The target is a YlxR domain-containing protein from the Terrabacteria group.

Target sequence: MARKKKIPVRTCLGCQEKQSKRELVRIVRTPESEIKLDPTGKANGRGTYVCPSEDCLEKALKKDKLKKALNTGVSEEEKEKIRTEWDQFQK

Starting nanobody, numbered sequentially along the chain: QLQLVESGGGLVQAGGSLRLSCTASGSAYKMGWFRQGPGKEREFVAVIRVDDGSTYYVDSVKGRFTISRDNAKNTLYLQMNSLKSEDTAVYYCAAIDSPSSLLFDYWGKGTRVTVSS

This is the structural model for those sequences.
Amino acid sequence: MARKKKIPVRTCLGCQEKQSKRELVRIVRTPESEIKLDPTGKANGRGTYVCPSEDCLEKALKKDKLKKALNTGVSEEEKEKIRTEWDQFQK
Amino acid sequence: QLQLVESGGGLVQAGGSLRLSCTASGSAYKMGWFRQGPGKEREFVAVIRVDDGSTYYVDSVKGRFTISRDNAKNTLYLQMNSLKSEDTAVYYCAAIDSPSSLLFDYWGKGTRVTVSS
């Protein structure tokens, strides 16, 4: 039953390489405009994906990459919240 | 497929304690608890990594909740102390099945916790 195990592929916002979405960290903007990590992969809202590496995270946080991917402004405070959550979920 | 069955939910007064259990039908790499309050999105509560026992908690439950696991029984626990009304939610057991995955793909049906003032 090969179709049962097919996992969608997504592009990392940081390095632009394609990976299985199970191997990527999802960052989501919820309908309430909260920006956070989504370890469920099912949170409501617009999302983007990043490889689980510090290099890819920092590339994704540069300039307007998150703003374009999430269709919303992202403050430096929100970026620091993402960094904190990132460190905690990677352990 | 890995199956997760929660138990232990109920009605408890603020300041009280409750222990949730989750029995797993197979192996997991990480196991955790999430919760969904009335009208809210599902949120992370706590996680334990099965191979080394390391844990991580959301800030709002640190010092009050303890996640633990009984390897022999393949059972995950959440000890909830000093309960507050904002802890009212359906609590879900969840698991990641391998180190190569970052997603909690396996979920129980949930157990309801109601904290009354």

All structures and effects on binding described here are computational predictions, not measurements.

## Mutant 1: positions 101 and 103

The starting nanobody, the first template, receives two mutations: S to I at position 101 and L to M at position 103. S101 hydrogen-bonds to target R22 and rests against it, while L103 touches target K21 and R22.

Predicted affinity rises. I101 gives up the hydrogen bond but stays against R22, and M103 meets target K21, G41 and Y49. Both may improve nonpolar packing, though this pair cannot separate their contributions. The mutant becomes the template.

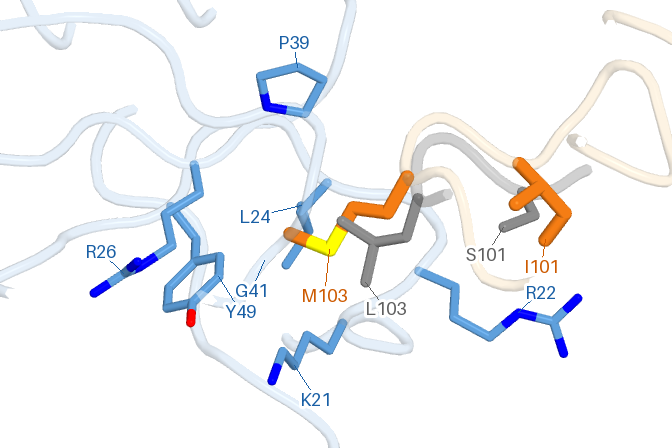
S to I at position 101 and L to M at position 103, with old side chains gray, new ones orange, and target residues, including K21, R22, G41 and Y49, blue. Dashes in these pictures mark polar contacts in a single prediction; some don't hold up in repeat predictions, and the text doesn't count them.

## Mutant 2: positions 56 and 101

This mutant combines Y to W at position 56 with I to L at position 101. In the template, Y56 lies against target Q88 and I101 against target R22.

Predicted affinity falls, and no reliable binding geometry emerges. The larger ring or leucine's different branching could be responsible, and neither mutation is kept.

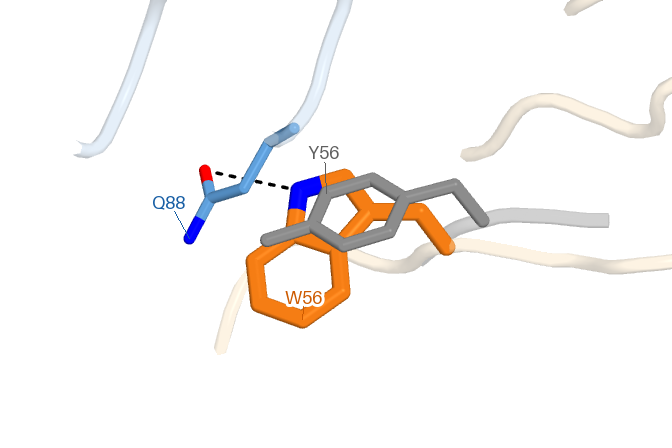
Y to W at position 56, beside target Q88.

## Mutant 3: position 49

The mutation is R to T at position 49, where the arginine only grazes K91, the last residue of the target chain.

It is expected to reduce affinity greatly, and the complex cannot be modelled with confidence. So slight a contact does not explain so large a loss. The template retains R49.

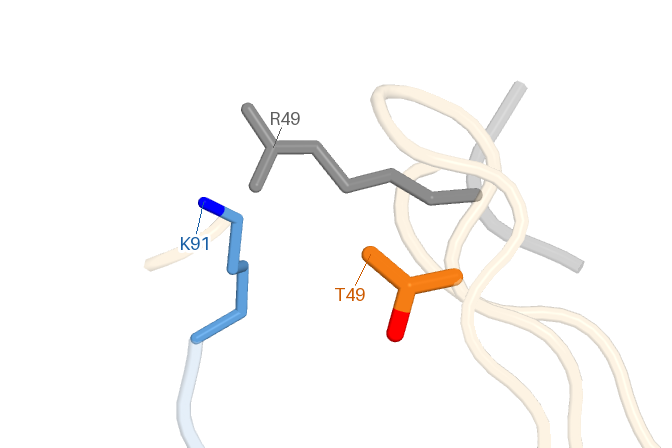
R to T at position 49, near target K91.

## Mutant 4: positions 100 and 101

Two neighbours change together, S to R at position 100 and I to G at position 101. S100 makes marginal contact with target R22 and E23, and I101 leans on R22.

Predicted affinity decreases sharply, leaving the nanobody's placement uncertain. Glycine removes a packing side chain and may loosen the loop, but the pair alone cannot show which mutation is at fault. The template stands.

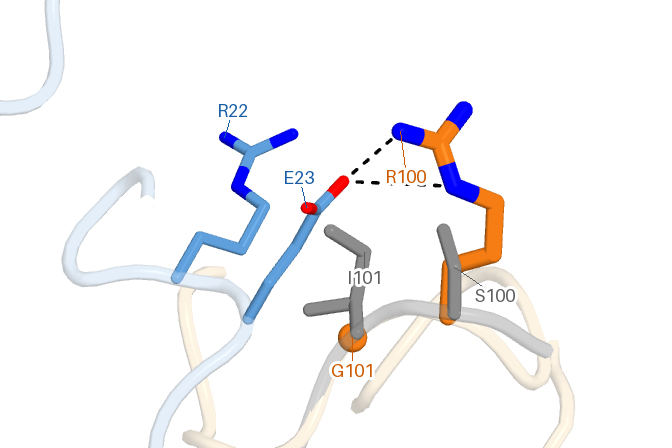
S to R at position 100 and I to G at position 101, with target R22 and E23.

## Mutant 5: positions 104 and 105

Here F to Y at position 104 accompanies D to R at position 105. F104 rests on target P39, and their backbones share a hydrogen bond. D105 lies against target R22 in a salt bridge.

The pair is expected to reduce affinity and yields no dependable structure. Putting a positive charge beside R22 is a plausible cause, although the added hydroxyl may also matter. Both mutations are dropped.

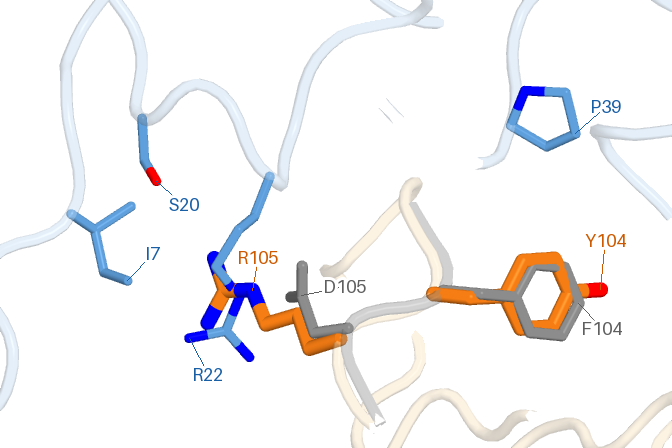
F to Y at position 104 and D to R at position 105, overlaid on the template's pose, with target I7, S20, R22 and P39.

## Mutant 6: position 100

S to R at position 100 now appears alone, replacing a serine that just brushes target R22 and E23.

Predicted affinity increases. R100 forms a salt bridge with E23, while the one between nanobody D97 and target R22 disappears. The long, positive side chain apparently makes this a profitable exchange, which points to glycine as the likely liability in mutant 4. R100 joins the template.

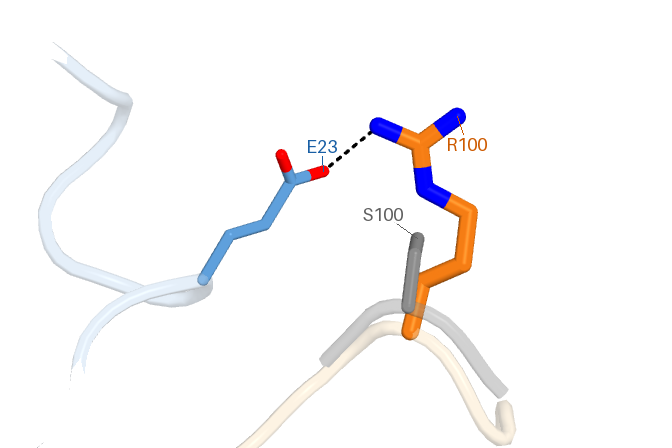
S to R at position 100, with target E23.

## Mutant 7: positions 56 and 100

The mutations are Y to N at position 56 and R to Y at position 100. In the current template, Y56 contacts target Q88 and F89, and R100 pairs with target E23.

Predicted affinity falls steeply, with no trustworthy bound arrangement. One mutation removes an aromatic ring and the other a complementary charge, so both may contribute. Neither is carried forward.

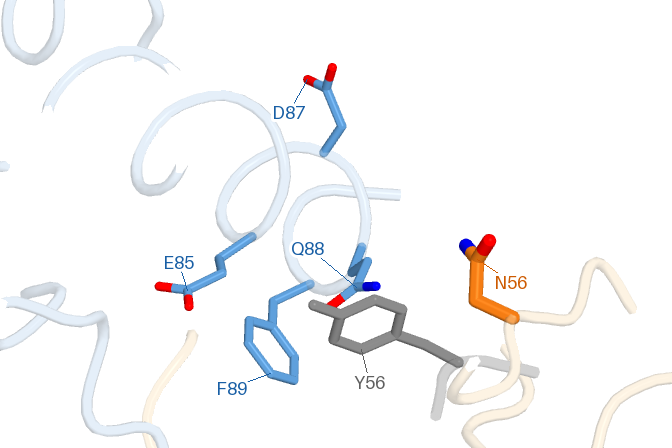
Y to N at position 56, among target E85, D87, Q88 and F89.

## Mutant 8: positions 56 and 101

Y to F at position 56 is paired with I to T at position 101. The tyrosine sits against target Q88 and F89, the isoleucine against target R22.

Together they are expected to reduce affinity substantially, and the new contacts cannot be assigned. Both roughly preserve shape, so the cause may be polarity: a hydroxyl lost at 56, one gained at 101, or both. The template is unchanged.

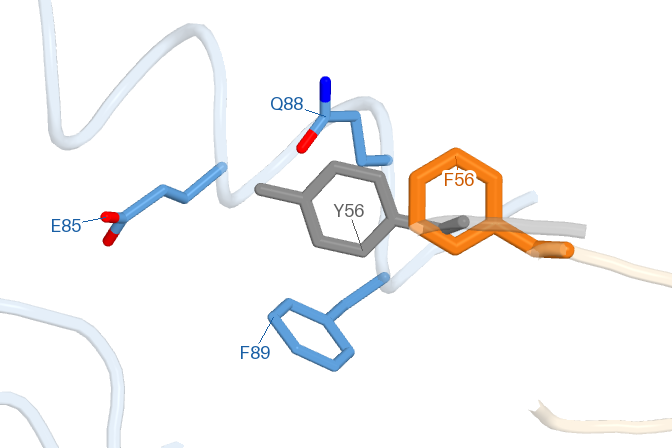
Y to F at position 56, with target E85, Q88 and F89.

## Mutant 9: position 101

I to V at position 101 takes one carbon from the side chain that rests on target R22.

Predicted affinity decreases. V101 still touches R22, but nanobody R100 loses its salt bridge to target E23 as D97 regains its own to R22. The smaller side chain may let the loop settle differently, altering charge pairs beyond the mutated site. I101 stays.

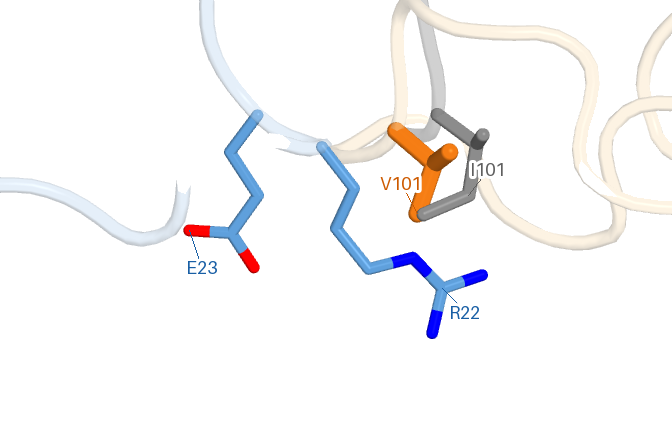
I to V at position 101, beside target R22 and E23.

## Mutant 10: position 101

I to Y at position 101 substitutes an aromatic ring for the aliphatic group lying against target R22.

This is expected to reduce affinity, and the binding geometry is unresolved. A broad, rigid ring may fit poorly where compact isoleucine meets the arginine. The mutation is set aside.

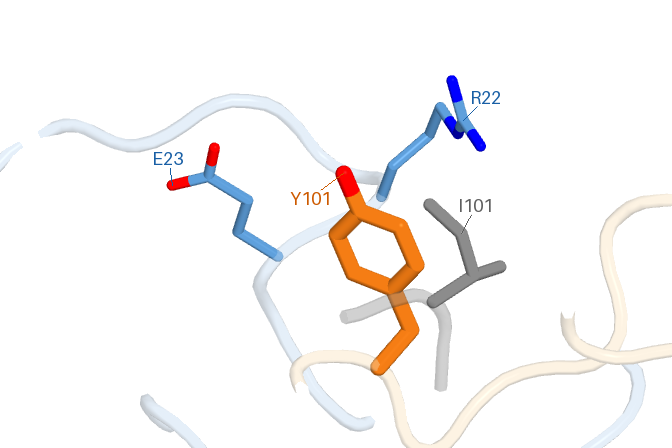
I to Y at position 101, near target R22 and E23.

## Mutant 11: position 101

I to L at position 101, this time alone, exchanges the residue touching target R22 for its isomer.

Predicted affinity falls markedly, and no convincing complex is obtained. Since size and hydrophobicity hardly differ, shape is the likely issue: isoleucine branches next to the backbone, leucine one carbon farther out. The template keeps isoleucine.

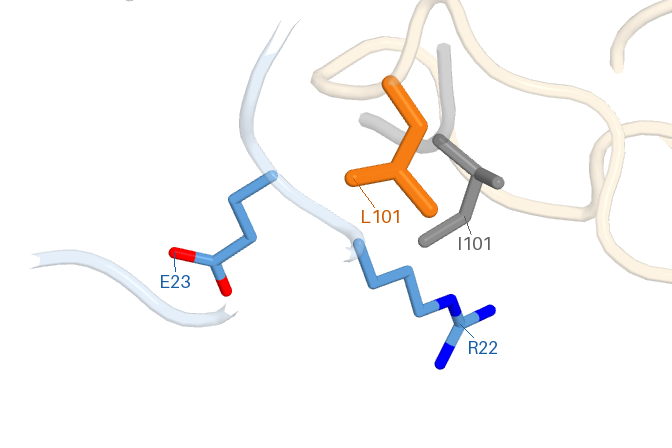
I to L at position 101, with target R22 and E23.

## Mutant 12: position 105

D to W at position 105 replaces the aspartate that both touches target R22 and pairs with its charge.

Predicted affinity decreases. W105 lies against target I7 and R22, and nanobody D97 recovers its salt bridge to R22. Nanobody L102 gains contact with target V25 and Q90 but loses E23 and its backbone hydrogen bond to R22. The added packing seems not to repay the lost polar interactions, and D105 remains.

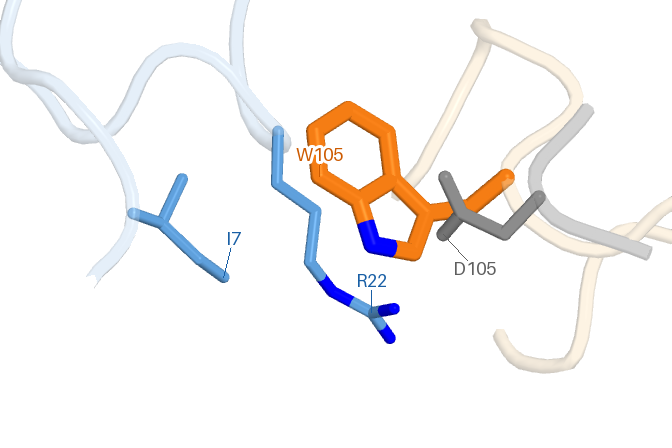
D to W at position 105, with target I7 and R22.

## Mutant 13: position 56

Y to H at position 56 changes the ring that spans target Q88 and F89.

The mutation is expected to reduce affinity. H56 reaches only Q88, and nanobody D105 loses its close packing with target R22, though not the salt bridge. The smaller, more polar ring probably covers this helical surface less well. Y56 is retained.

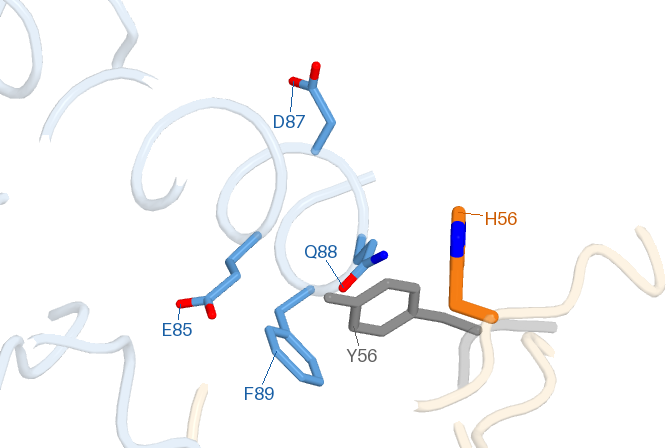
Y to H at position 56, among target E85, D87, Q88 and F89.

## Mutant 14: positions 49 and 56

This mutant carries R to A at position 49 and Y to I at position 56. R49 has only a glancing contact with target K91, whereas Y56 rests on target Q88 and F89.

Predicted affinity decreases greatly, and the nanobody cannot be placed reliably. Mutants 3 and 13 show that each position is sensitive alone, so either mutation could contribute. Both are discarded.

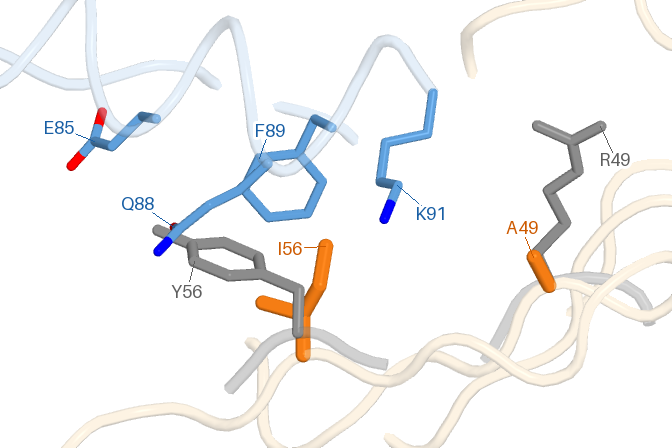
R to A at position 49 and Y to I at position 56, with target E85, Q88, F89 and K91.

## Mutant 15: position 103

M to L at position 103 restores the starting residue where methionine contacts target K21, G41 and Y49.

Predicted affinity falls. L103 touches target K21, R22, P39 and G41 but misses Y49, and nanobody R100 loses its salt bridge to E23. Gains elsewhere do not compensate: nanobody Y56 hydrogen-bonds to Q88, D97 pairs with R22, and L102 meets V25. Methionine's longer, unbranched chain probably suits the reach to Y49, and it stays in the template.

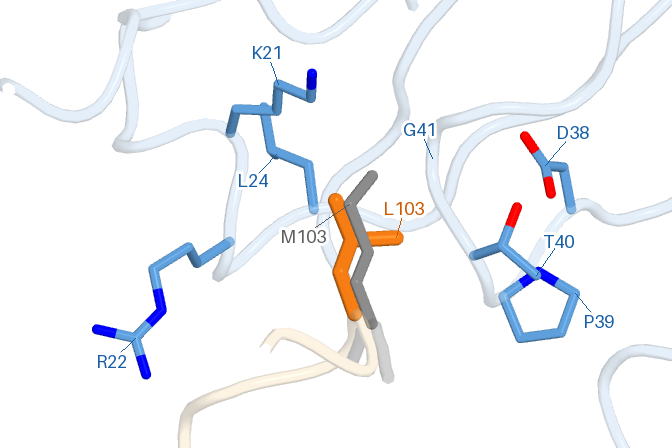
M to L at position 103, with target residues including K21, R22, P39 and G41.

## Mutant 16: position 105

D to N at position 105 turns the carboxylate paired with target R22 into an amide of similar size.

This is expected to reduce affinity severely, and no well-defined complex results. With shape nearly constant, the lost negative charge is the likeliest cause, consistent with mutants 5 and 12. The template keeps D105.

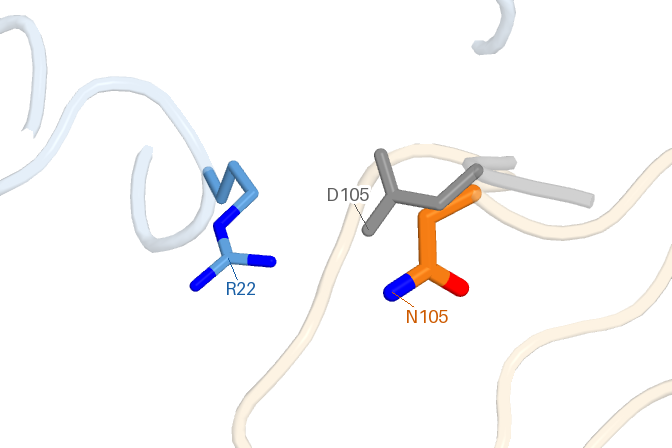
D to N at position 105, beside target R22.

## Mutant 17: position 101

I to S at position 101 returns the starting serine to the site where isoleucine leans on target R22.

Predicted affinity decreases steeply. The structure is too uncertain to show whether serine's original hydrogen bond returns. Isoleucine's nonpolar fit appears to be worth much more in this template, which is left as it is.

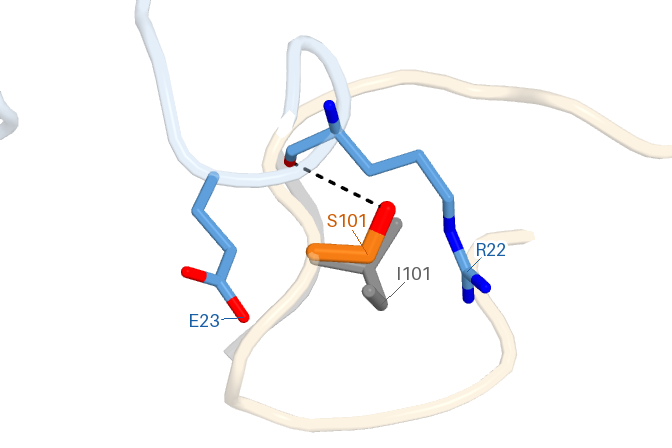
I to S at position 101, near target R22 and E23.

## Mutant 18: position 102

The mutation is L to Q at position 102. The leucine contacts target E23, L24 and P52, and its backbone hydrogen-bonds to that of target R22.

Predicted affinity rises sharply. Q102 preserves all these interactions, adds contact with target V25 and forms a hydrogen bond to target Q90. Its methylene groups probably take over leucine's packing while the amide reaches a polar partner. This mutant becomes the template.

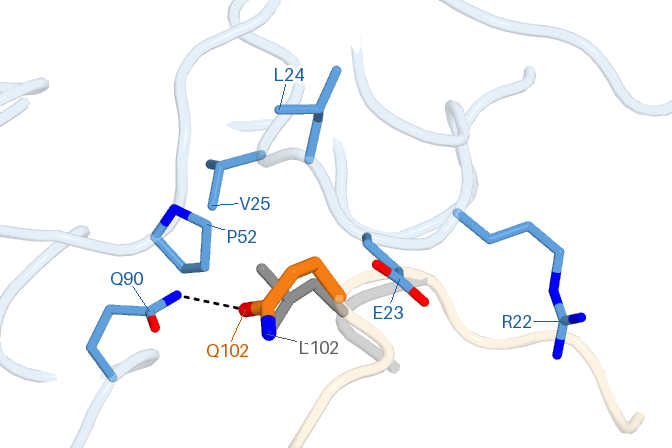
L to Q at position 102, with target R22, E23, L24, V25, P52 and Q90.

## The resulting nanobody

Mutant 18 is the best design overall, with a confidently modelled interface and a predicted affinity far above that of the start. It carries S to R at position 100, S to I at position 101, L to Q at position 102 and L to M at position 103.

Final sequence: QLQLVESGGGLVQAGGSLRLSCTASGSAYKMGWFRQGPGKEREFVAVIRVDDGSTYYVDSVKGRFTISRDNAKNTLYLQMNSLKSEDTAVYYCAAIDSPRIQMFDYWGKGTRVTVSS

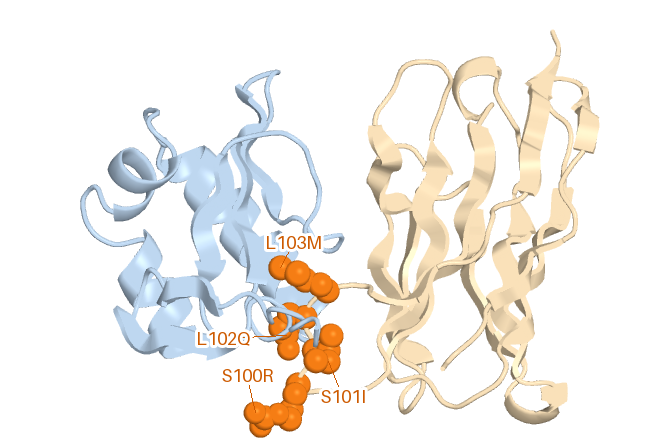
The whole final complex, with the target pale blue, the nanobody pale orange and the side chains that differ from the start as orange spheres.

## What this target wants

The predictions favor a binder loop that matches target R22 and E23 in both charge and shape. Arginine at position 100 pairs with E23, aspartate at 105 pairs with R22, and isoleucine at 101 rests against that same arginine. Glutamine at 102 combines packing with a hydrogen bond to target Q90, and flexible methionine at 103 reaches target Y49. Backbone hydrogen bonds from positions 102 and 104 tie the loop to target R22 and P39.

Around this loop, the favored design relies largely on aromatic side chains. Nanobody F34, F104 and W107 cover the patch formed by target P39 and T40, while F44, V47 and Y56 gather around target F89. Tyrosine is preferred at 56, as is arginine at 49, which in the final model hydrogen-bonds to the backbone of target K91.

The predictions disfavor removing the negative charge at 105, shortening the side chain at 49 or shrinking the ring at 56. They also caution against seemingly conservative swaps, such as valine or leucine at 101 and leucine at 103, where exact shape appears to matter beyond hydrophobicity alone.